# Tuning an antibody Fv against an XRE family transcriptional regulator

A glutamate near the end of a helix is the landmark of this site. It lies between a proline-bearing patch from early in the chain and a highly charged C-terminal tail. The target is an XRE family transcriptional regulator from the Terrabacteria group, and the binder is an antibody Fv. Every structure and binding outcome here is computed, and nothing is measured.

Target sequence: MAGKPQAEKAVERFPELGCFAVAVRRIVYEKGMTLDNAIKKSGISKSAWFAGMAGSGGKPSRLPSLASFFAIADGLGITPEELIAAMRKEAEVREKSNGERAENDE

Starting Fv: VH: QVQLVQSGAEVKKPGASVKVSCKASGYYIGTGTMHWVRQAPGQGLEWMGRIFPSDGDTKYAPRLQDRVTMTRDTSTSTVYMELSSLRSEDTAVYYCARSTNLSRGFHYWGQGTTVTVSS VL: DVVMTQSPLSLPVTLGQPASISCKSSQSLLDKDGKNYLNWFQQRPGQSPRRLIYEGSNRSSGVPDRFSGSGSGTDFTLKISRVEAEDVGVYYCMQTFKRPLTFGQGTRLEIK

The predicted pose of the binder on its target:
Amino acid sequence: MAGKPQAEKAVERFPELGCFAVAVRRIVYEKGMTLDNAIKKSGISKSAWFAGMAGSGGKPSRLPSLASFFAIADGLGITPEELIAAMRKEAEVREKSNGERAENDE
Amino acid sequence: QVQLVQSGAEVKKPGASVKVSCKASGYYIGTGTMHWVRQAPGQGLEWMGRIFPSDGDTKYAPRLQDRVTMTRDTSTSTVYMELSSLRSEDTAVYYCARSTNLSRGFHYWGQGTTVTVSS
Amino acid sequence: DVVMTQSPLSLPVTLGQPASISCKSSQSLLDKDGKNYLNWFQQRPGQSPRRLIYEGSNRSSGVPDRFSGSGSGTDFTLKISRVEAEDVGVYYCMQTFKRPLTFGQGTRLEIK
């Protein structure tokens, strides 16, 4: 599991990694799941689930291990590929919002 | 490592068009904005416009709006800038540059492409 | 358009001495998010621009700590505490607050 300084470097290069927690939350919401049920389906502990999602309050989040990533996708009822696609969509939306900030001040 | 590699130098006559490519590697191209900036010989930097490679949305500098077109091909992680109706004053080095948050400016730049417009 | 005015445009400096470059914008670059949308770039002879400072005062990764940025709103300063031979080049400020994005005219730093 990547530590805090390594996670910050990884997210600078791959901004979609910084969108992991929000992508998971959106999927839980859109599928009408509870978080507890998704965690149960994943087969990993609550602490393992949240370890990959730390970053609230604007601090860089820890990244999940590959094993946790696969387990979380399973808990959400999606493939790892679909979870990556969800993360990339969140990152694309965030980039467009950030890019339009200066362009929308006219 | 993030790299932006641009196509080679071009020599054009007035009235022609030029299309410069910028191939991105080392990241997912949809998570950034690609800007084009040019620099005439001995002159400063001029922003030409930007494209969001994720959906192809573009905005251009008003001075160039009628002559510039930016496109992308996500399958090859490449963006393009085409400038039409070339004039001698379009002679410049053309750069692509990536931003991920405009407050942070342009962290990564291509190597530049020299375009020479002469009769 | 937001006009970015740099001074001086030519800056001869003795090795080991400090250098200071001013950048003034025609309107405030400080947004509601508390960030200044002002960046500094270095362009060495024959090279692409390199980001030095973002958000007015944050040093980019790999940039030596002799470079510092300060200021807010309309008035910004880039300082080099001790100029080295490798610092020769042209320095640009750029605003990303409003479209079109605009650069200052550049400040050419030379060793005298």

Antibody residues carry H: or L: and are numbered sequentially along each chain, while target residues have no prefix. That glutamate is Glu95. At the start, the heavy chain covers it and the region around Pro15, and the light chain forms salt bridges with Arg101 and Glu103 in the tail.

## 1. H:Ser99Arg

H:Ser99, in CDR-H3, only grazes Glu95. The predicted effect of H:Ser99Arg is neutral for binding, so it is not kept. The arginine forms a salt bridge with Glu103, but H:Thr33 loses a hydrogen bond to Glu95 and packing on Gly99 is lost. The gains and losses plausibly cancel.

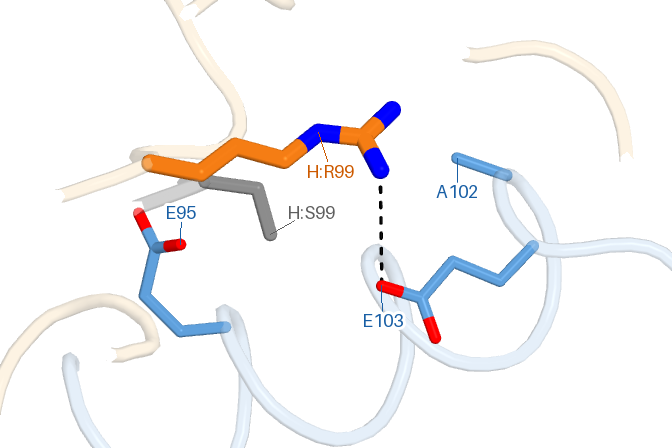
H:Ser99Arg, with the old side chain in gray, the new one in orange, and target Glu95, Ala102 and Glu103 in blue. These views use one predicted model apiece and draw its polar contacts as dashes; only those that persist from model to model count as bonds in the text.

## 2. L:Phe97His

L:Phe97, in CDR-L3, makes marginal contact with Ala102. For the L:Phe97His candidate, predicted affinity holds steady, and phenylalanine stays. Histidine merely brushes Ala102 and Glu103, so neither ring seems to contribute much in this pose.

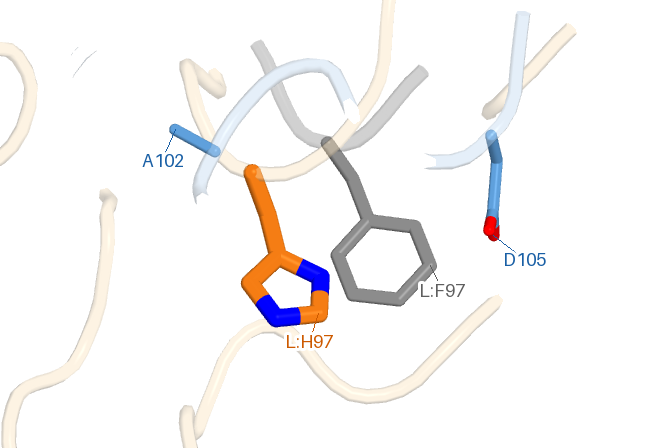
L:Phe97His beside target Ala102 and Asp105.

## 3. H:Thr33Ile

H:Thr33, in CDR-H1, hydrogen-bonds to Glu95 through both backbone and side chain. H:Thr33Ile leaves the modelled hold on the target as it was, and is set aside. Isoleucine loses those bonds and just reaches Gly99. However, the H:Gly32 backbone now bonds to Glu95 and H:Asp57 pairs with Lys96, which may compensate.

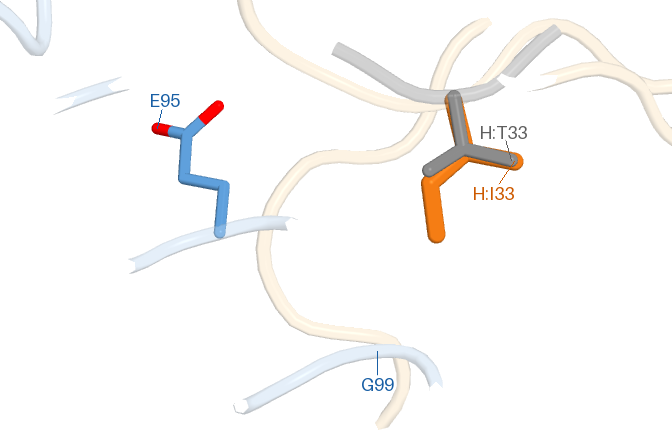
H:Thr33Ile with target Glu95 and Gly99.

## 4. H:Gly32Glu

H:Gly32, also in CDR-H1, lies at the edge of contact with Glu95. For H:Gly32Glu, predicted affinity falls sharply relative to the current lead, and the candidate is dropped. No reliable pose emerges, so any reason is a guess: a larger, acidic side chain could crowd the loop and repel Glu95.

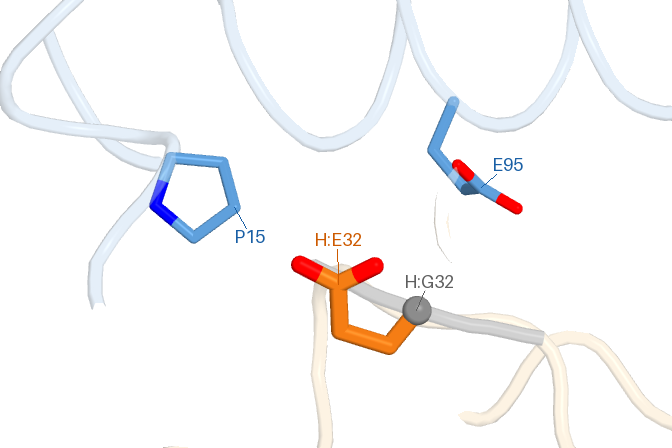
H:Gly32Glu laid onto the earlier design's pose, with target Pro15 and Glu95.

## 5. H:Arg50His, H:Ser54Arg and L:Arg99Lys

H:Arg50 in CDR-H2 and L:Arg99 in CDR-L3 both form salt bridges with Glu103, while H:Ser54 rests against Glu92. Together, these mutations are predicted to make the Fv bind worse, and none is kept.

H:Arg54 gains a salt bridge with Glu92, but H:His50 has no stable partner and L:Lys99 turns to Gly99. Abandoning Glu103 is a plausible cost, though no single mutation can be blamed.

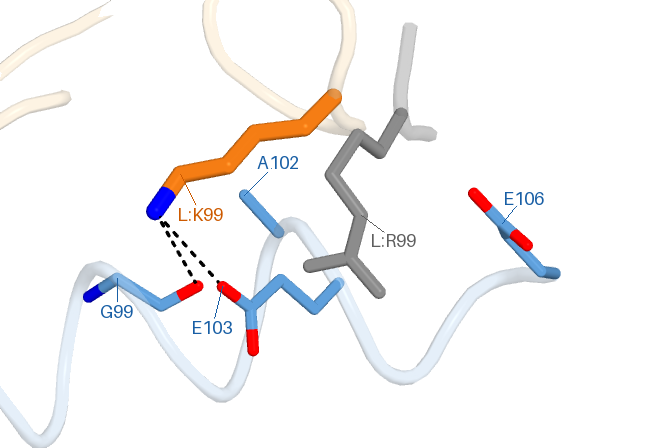
L:Arg99Lys with target Gly99, Ala102, Glu103 and Glu106.

## 6. H:Leu102Trp

H:Leu102, in CDR-H3, sits against Gly99. The prediction is that H:Leu102Trp favors complex formation, and this candidate becomes the current lead.

Tryptophan spreads over Asn98, Gly99 and Ala102, hydrogen-bonds to Glu95 and makes a backbone hydrogen bond to Asn98. Nearby, H:Arg98 and H:Thr100 gain bonds to the backbones of Arg13 and Glu12. The indole probably helps by offering a broad surface and a hydrogen-bond donor, both of which leucine lacks.

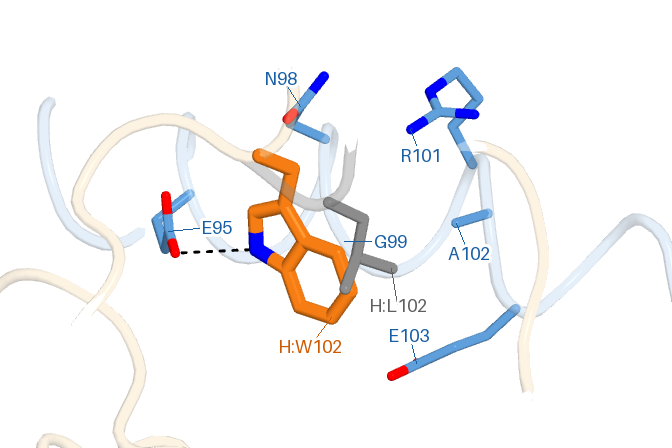
H:Leu102Trp among target Glu95, Asn98, Gly99, Arg101, Ala102 and Glu103.

## 7. H:Phe52Arg

In the current lead, H:Phe52 of CDR-H2 leans on Lys96. The computed effect of H:Phe52Arg is unfavorable for binding, so the lead is unchanged. Arginine lies against Glu95 and Lys96 without forming a salt bridge, and H:Trp102 loses its hydrogen bonds to Glu95 and Asn98. The cost may therefore be indirect, through a disturbed CDR-H3.

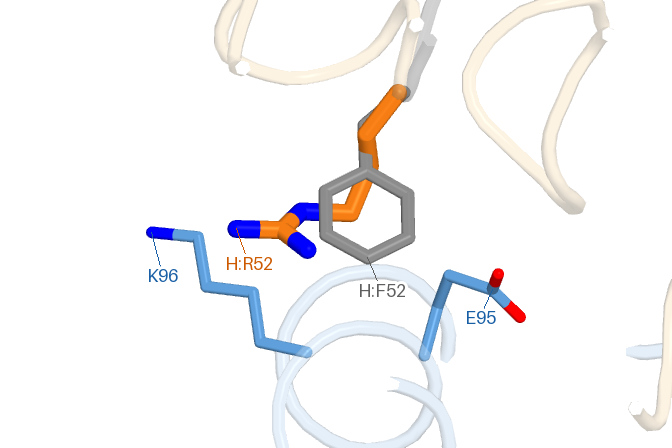
H:Phe52Arg next to target Glu95 and Lys96.

## 8. H:Tyr28Leu, H:Thr31Ser and L:Arg99Asn

In CDR-H1, H:Tyr28 contacts Arg88 and H:Thr31 contacts Pro15. L:Arg99 touches Glu103 and shares a backbone hydrogen bond with Ala102. For this triple mutant, predicted affinity declines, and it is discarded.

H:Leu28 and L:Asn99 keep those contacts, but H:Ser31 lets go of Pro15, and several heavy-chain contacts with Arg13 vanish. Losing threonine's methyl group may loosen this patch, although the mutations are not tested separately.

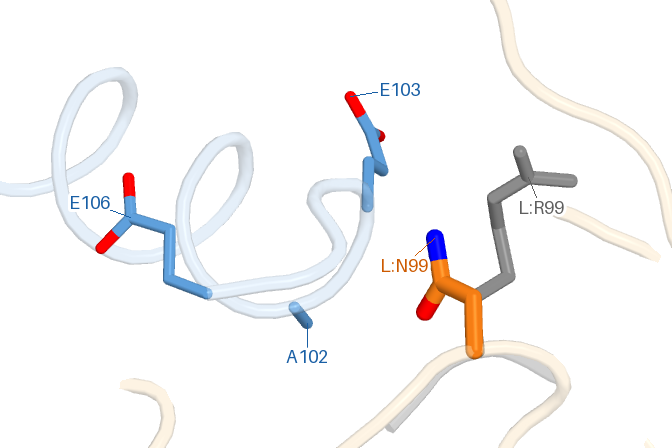
L:Arg99Asn with target Ala102, Glu103 and Glu106.

## 9. H:Tyr108Asp

H:Tyr108, at the end of CDR-H3, skims Glu12 and Arg13. H:Tyr108Asp leaves the predicted hold about the same as the current lead's, and is not adopted. Aspartate makes no lasting contact, which suggests that there is little to lose here.

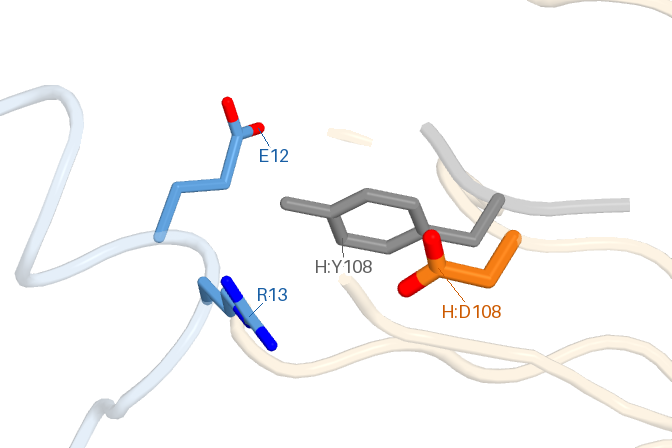
H:Tyr108Asp near target Glu12 and Arg13.

## 10. H:Phe52Gln

This mutation replaces the H:Phe52 ring, which rests on Lys96, with an amide. Computed affinity falls far below that of the current lead, and the candidate is rejected. The complex has no dependable pose to inspect. Glutamine may simply offer too little surface for the lysine's aliphatic stem.

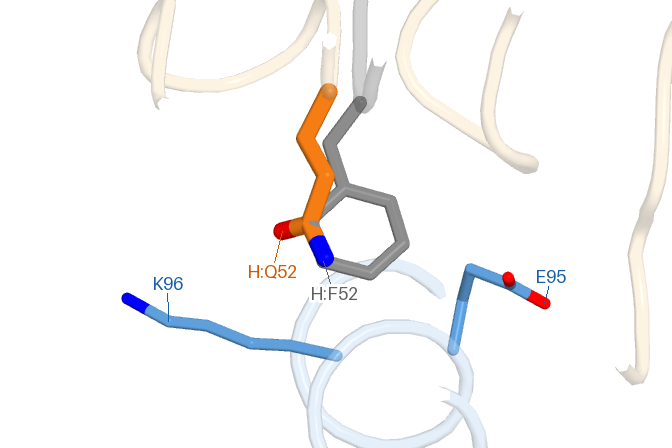
H:Phe52Gln with target Glu95 and Lys96.

## 11. H:Gly32Glu

H:Gly32 still only grazes Glu95, now in a lead carrying H:Trp102. Here H:Gly32Glu is predicted to make the Fv bind far worse, and it is dropped again. The pose is once more unresolved, but the same result in both backgrounds suggests a local problem of charge or size.

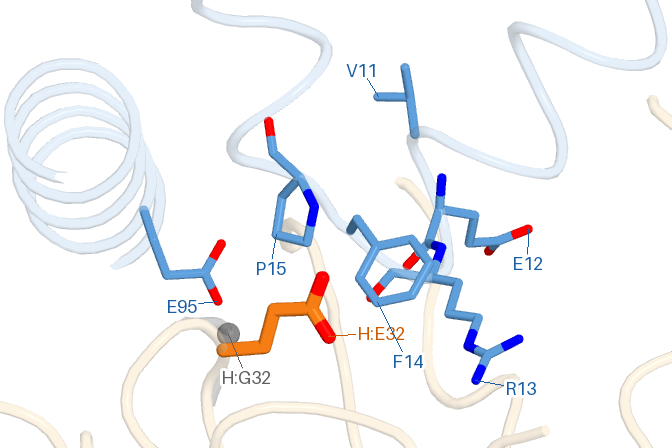
H:Gly32Glu laid onto the earlier design's pose, with target Val11, Glu12, Arg13, Phe14, Pro15 and Glu95.

## 12. H:Tyr28Asp

H:Tyr28 lies against Arg88. In the prediction, H:Tyr28Asp strongly disfavors complex formation, so tyrosine stays. No trustworthy pose is available to explain why. Aspartate could in principle pair with Arg88, but it removes packing surface and may be repelled by Glu16 and Glu92.

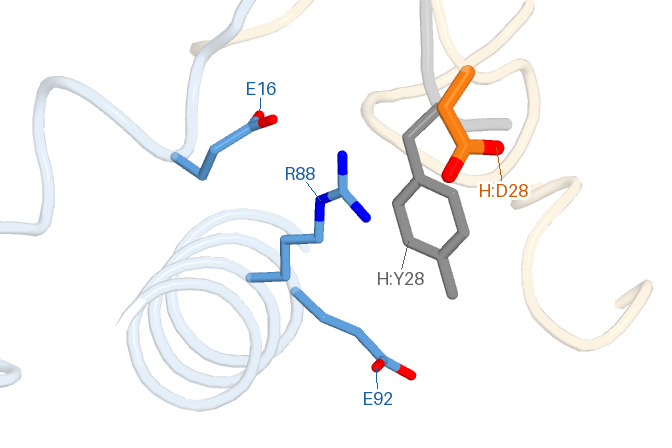
H:Tyr28Asp with target Glu16, Arg88 and Glu92.

## 13. H:Phe52Arg, H:Thr100Asn and H:Asn101Tyr

H:Phe52 contacts Lys96. In CDR-H3, H:Thr100 touches Pro15 and bonds to the Glu12 backbone, while H:Asn101 only brushes Glu95 and Asn98. The predicted effect of the combination is favorable for binding, and all three mutations enter the current lead.

The pose shifts. H:Tyr101 nestles against Pro15, Cys19, Ala91, Arg94 and Asn98. It hydrogen-bonds to Arg94 and the Pro15 backbone, and its own backbone bonds to Glu95. H:Asn100 keeps threonine's contacts, and H:Arg52 lies along Glu95 and Lys96.

Since H:Phe52Arg alone is predicted to be unfavorable, the gain probably depends on the CDR-H3 pair. A tyrosine bridging two helices is the tempting explanation, but no candidate isolates it.

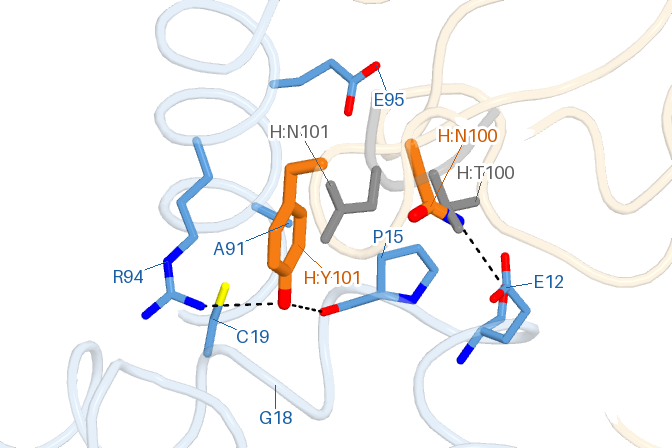
H:Asn101Tyr and H:Thr100Asn with target Glu12, Pro15, Gly18, Cys19, Ala91, Arg94 and Glu95.

## 14. H:Gly32Ser

H:Gly32 remains in faint contact with Glu95. For H:Gly32Ser, predicted affinity improves, and this candidate becomes the current lead. Serine only skims Pro15 and Glu95, while H:Arg98 gains a hydrogen bond to the Glu12 backbone. Serine's own contacts do not explain the gain, though it may steady the loop by being less flexible than glycine.

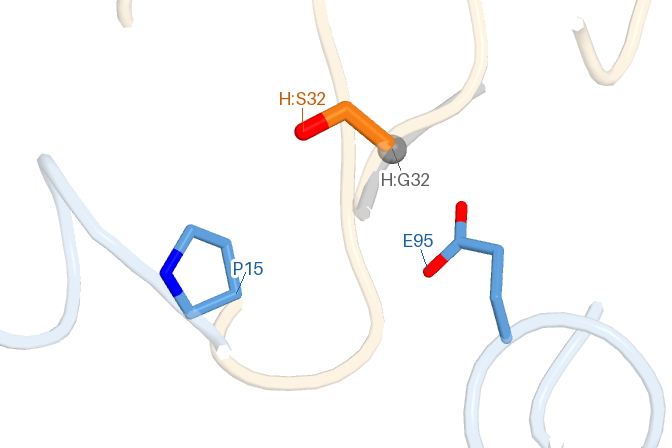
H:Gly32Ser beside target Pro15 and Glu95.

## 15. H:His107Ala

H:His107, in CDR-H3, rests against Glu12. H:His107Ala leaves the modelled hold as it was, and histidine is retained. Alanine still contacts Glu12, and H:Trp102 picks up Pro60, so the imidazole appears dispensable.

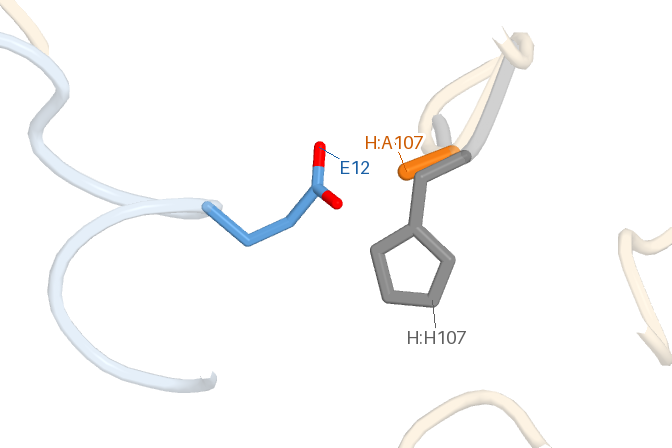
H:His107Ala with target Glu12.

## The resulting design

The best design is candidate 14, which carries H:Gly32Ser, H:Phe52Arg, H:Thr100Asn, H:Asn101Tyr and H:Leu102Trp. It is predicted to bind far better than the starting Fv, with moderate confidence in the modelled interface.

Final Fv: VH: QVQLVQSGAEVKKPGASVKVSCKASGYYIGTSTMHWVRQAPGQGLEWMGRIRPSDGDTKYAPRLQDRVTMTRDTSTSTVYMELSSLRSEDTAVYYCARSNYWSRGFHYWGQGTTVTVSS VL: DVVMTQSPLSLPVTLGQPASISCKSSQSLLDKDGKNYLNWFQQRPGQSPRRLIYEGSNRSSGVPDRFSGSGSGTDFTLKISRVEAEDVGVYYCMQTFKRPLTFGQGTRLEIK

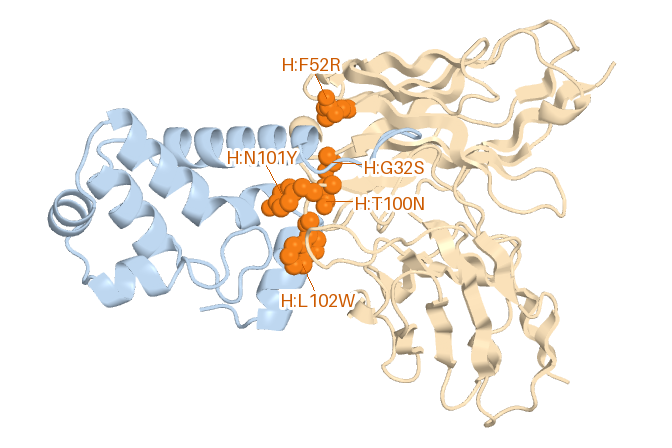
The whole final complex, with the target in pale blue, the binder in pale orange, and side chains that differ from the start as orange spheres.

## What this target wants from a binder

The predictions favor large aromatics in CDR-H3. H:Tyr101 spans the surface between Pro15 and Arg94. H:Trp102 ends up against Glu8, Val11, Glu12 and Lys59, having first contacted the tail, so its benefit is better supported than its exact placement.

Around this core, H:Tyr28 meets Arg88 and Glu92, H:Thr31 covers Pro15, H:Thr33 hydrogen-bonds to Glu95, and H:Arg98 bonds to the backbone of Glu12 and Arg13. H:Arg50, L:Asp31 and CDR-L3 hold the tail through complementary charges and backbone bonds. At H:32 the predictions prefer a small, neutral serine. H:52 depends on context, with phenylalanine beating both single replacements and arginine advancing only alongside the CDR-H3 mutations.

The predictions argue against glutamate at H:32, aspartate at H:28 and glutamine at H:52. A new salt bridge is no guarantee of progress either. What they favor is broad packing backed by hydrogen bonds, with acidic side chains kept away from Glu92 and Glu95.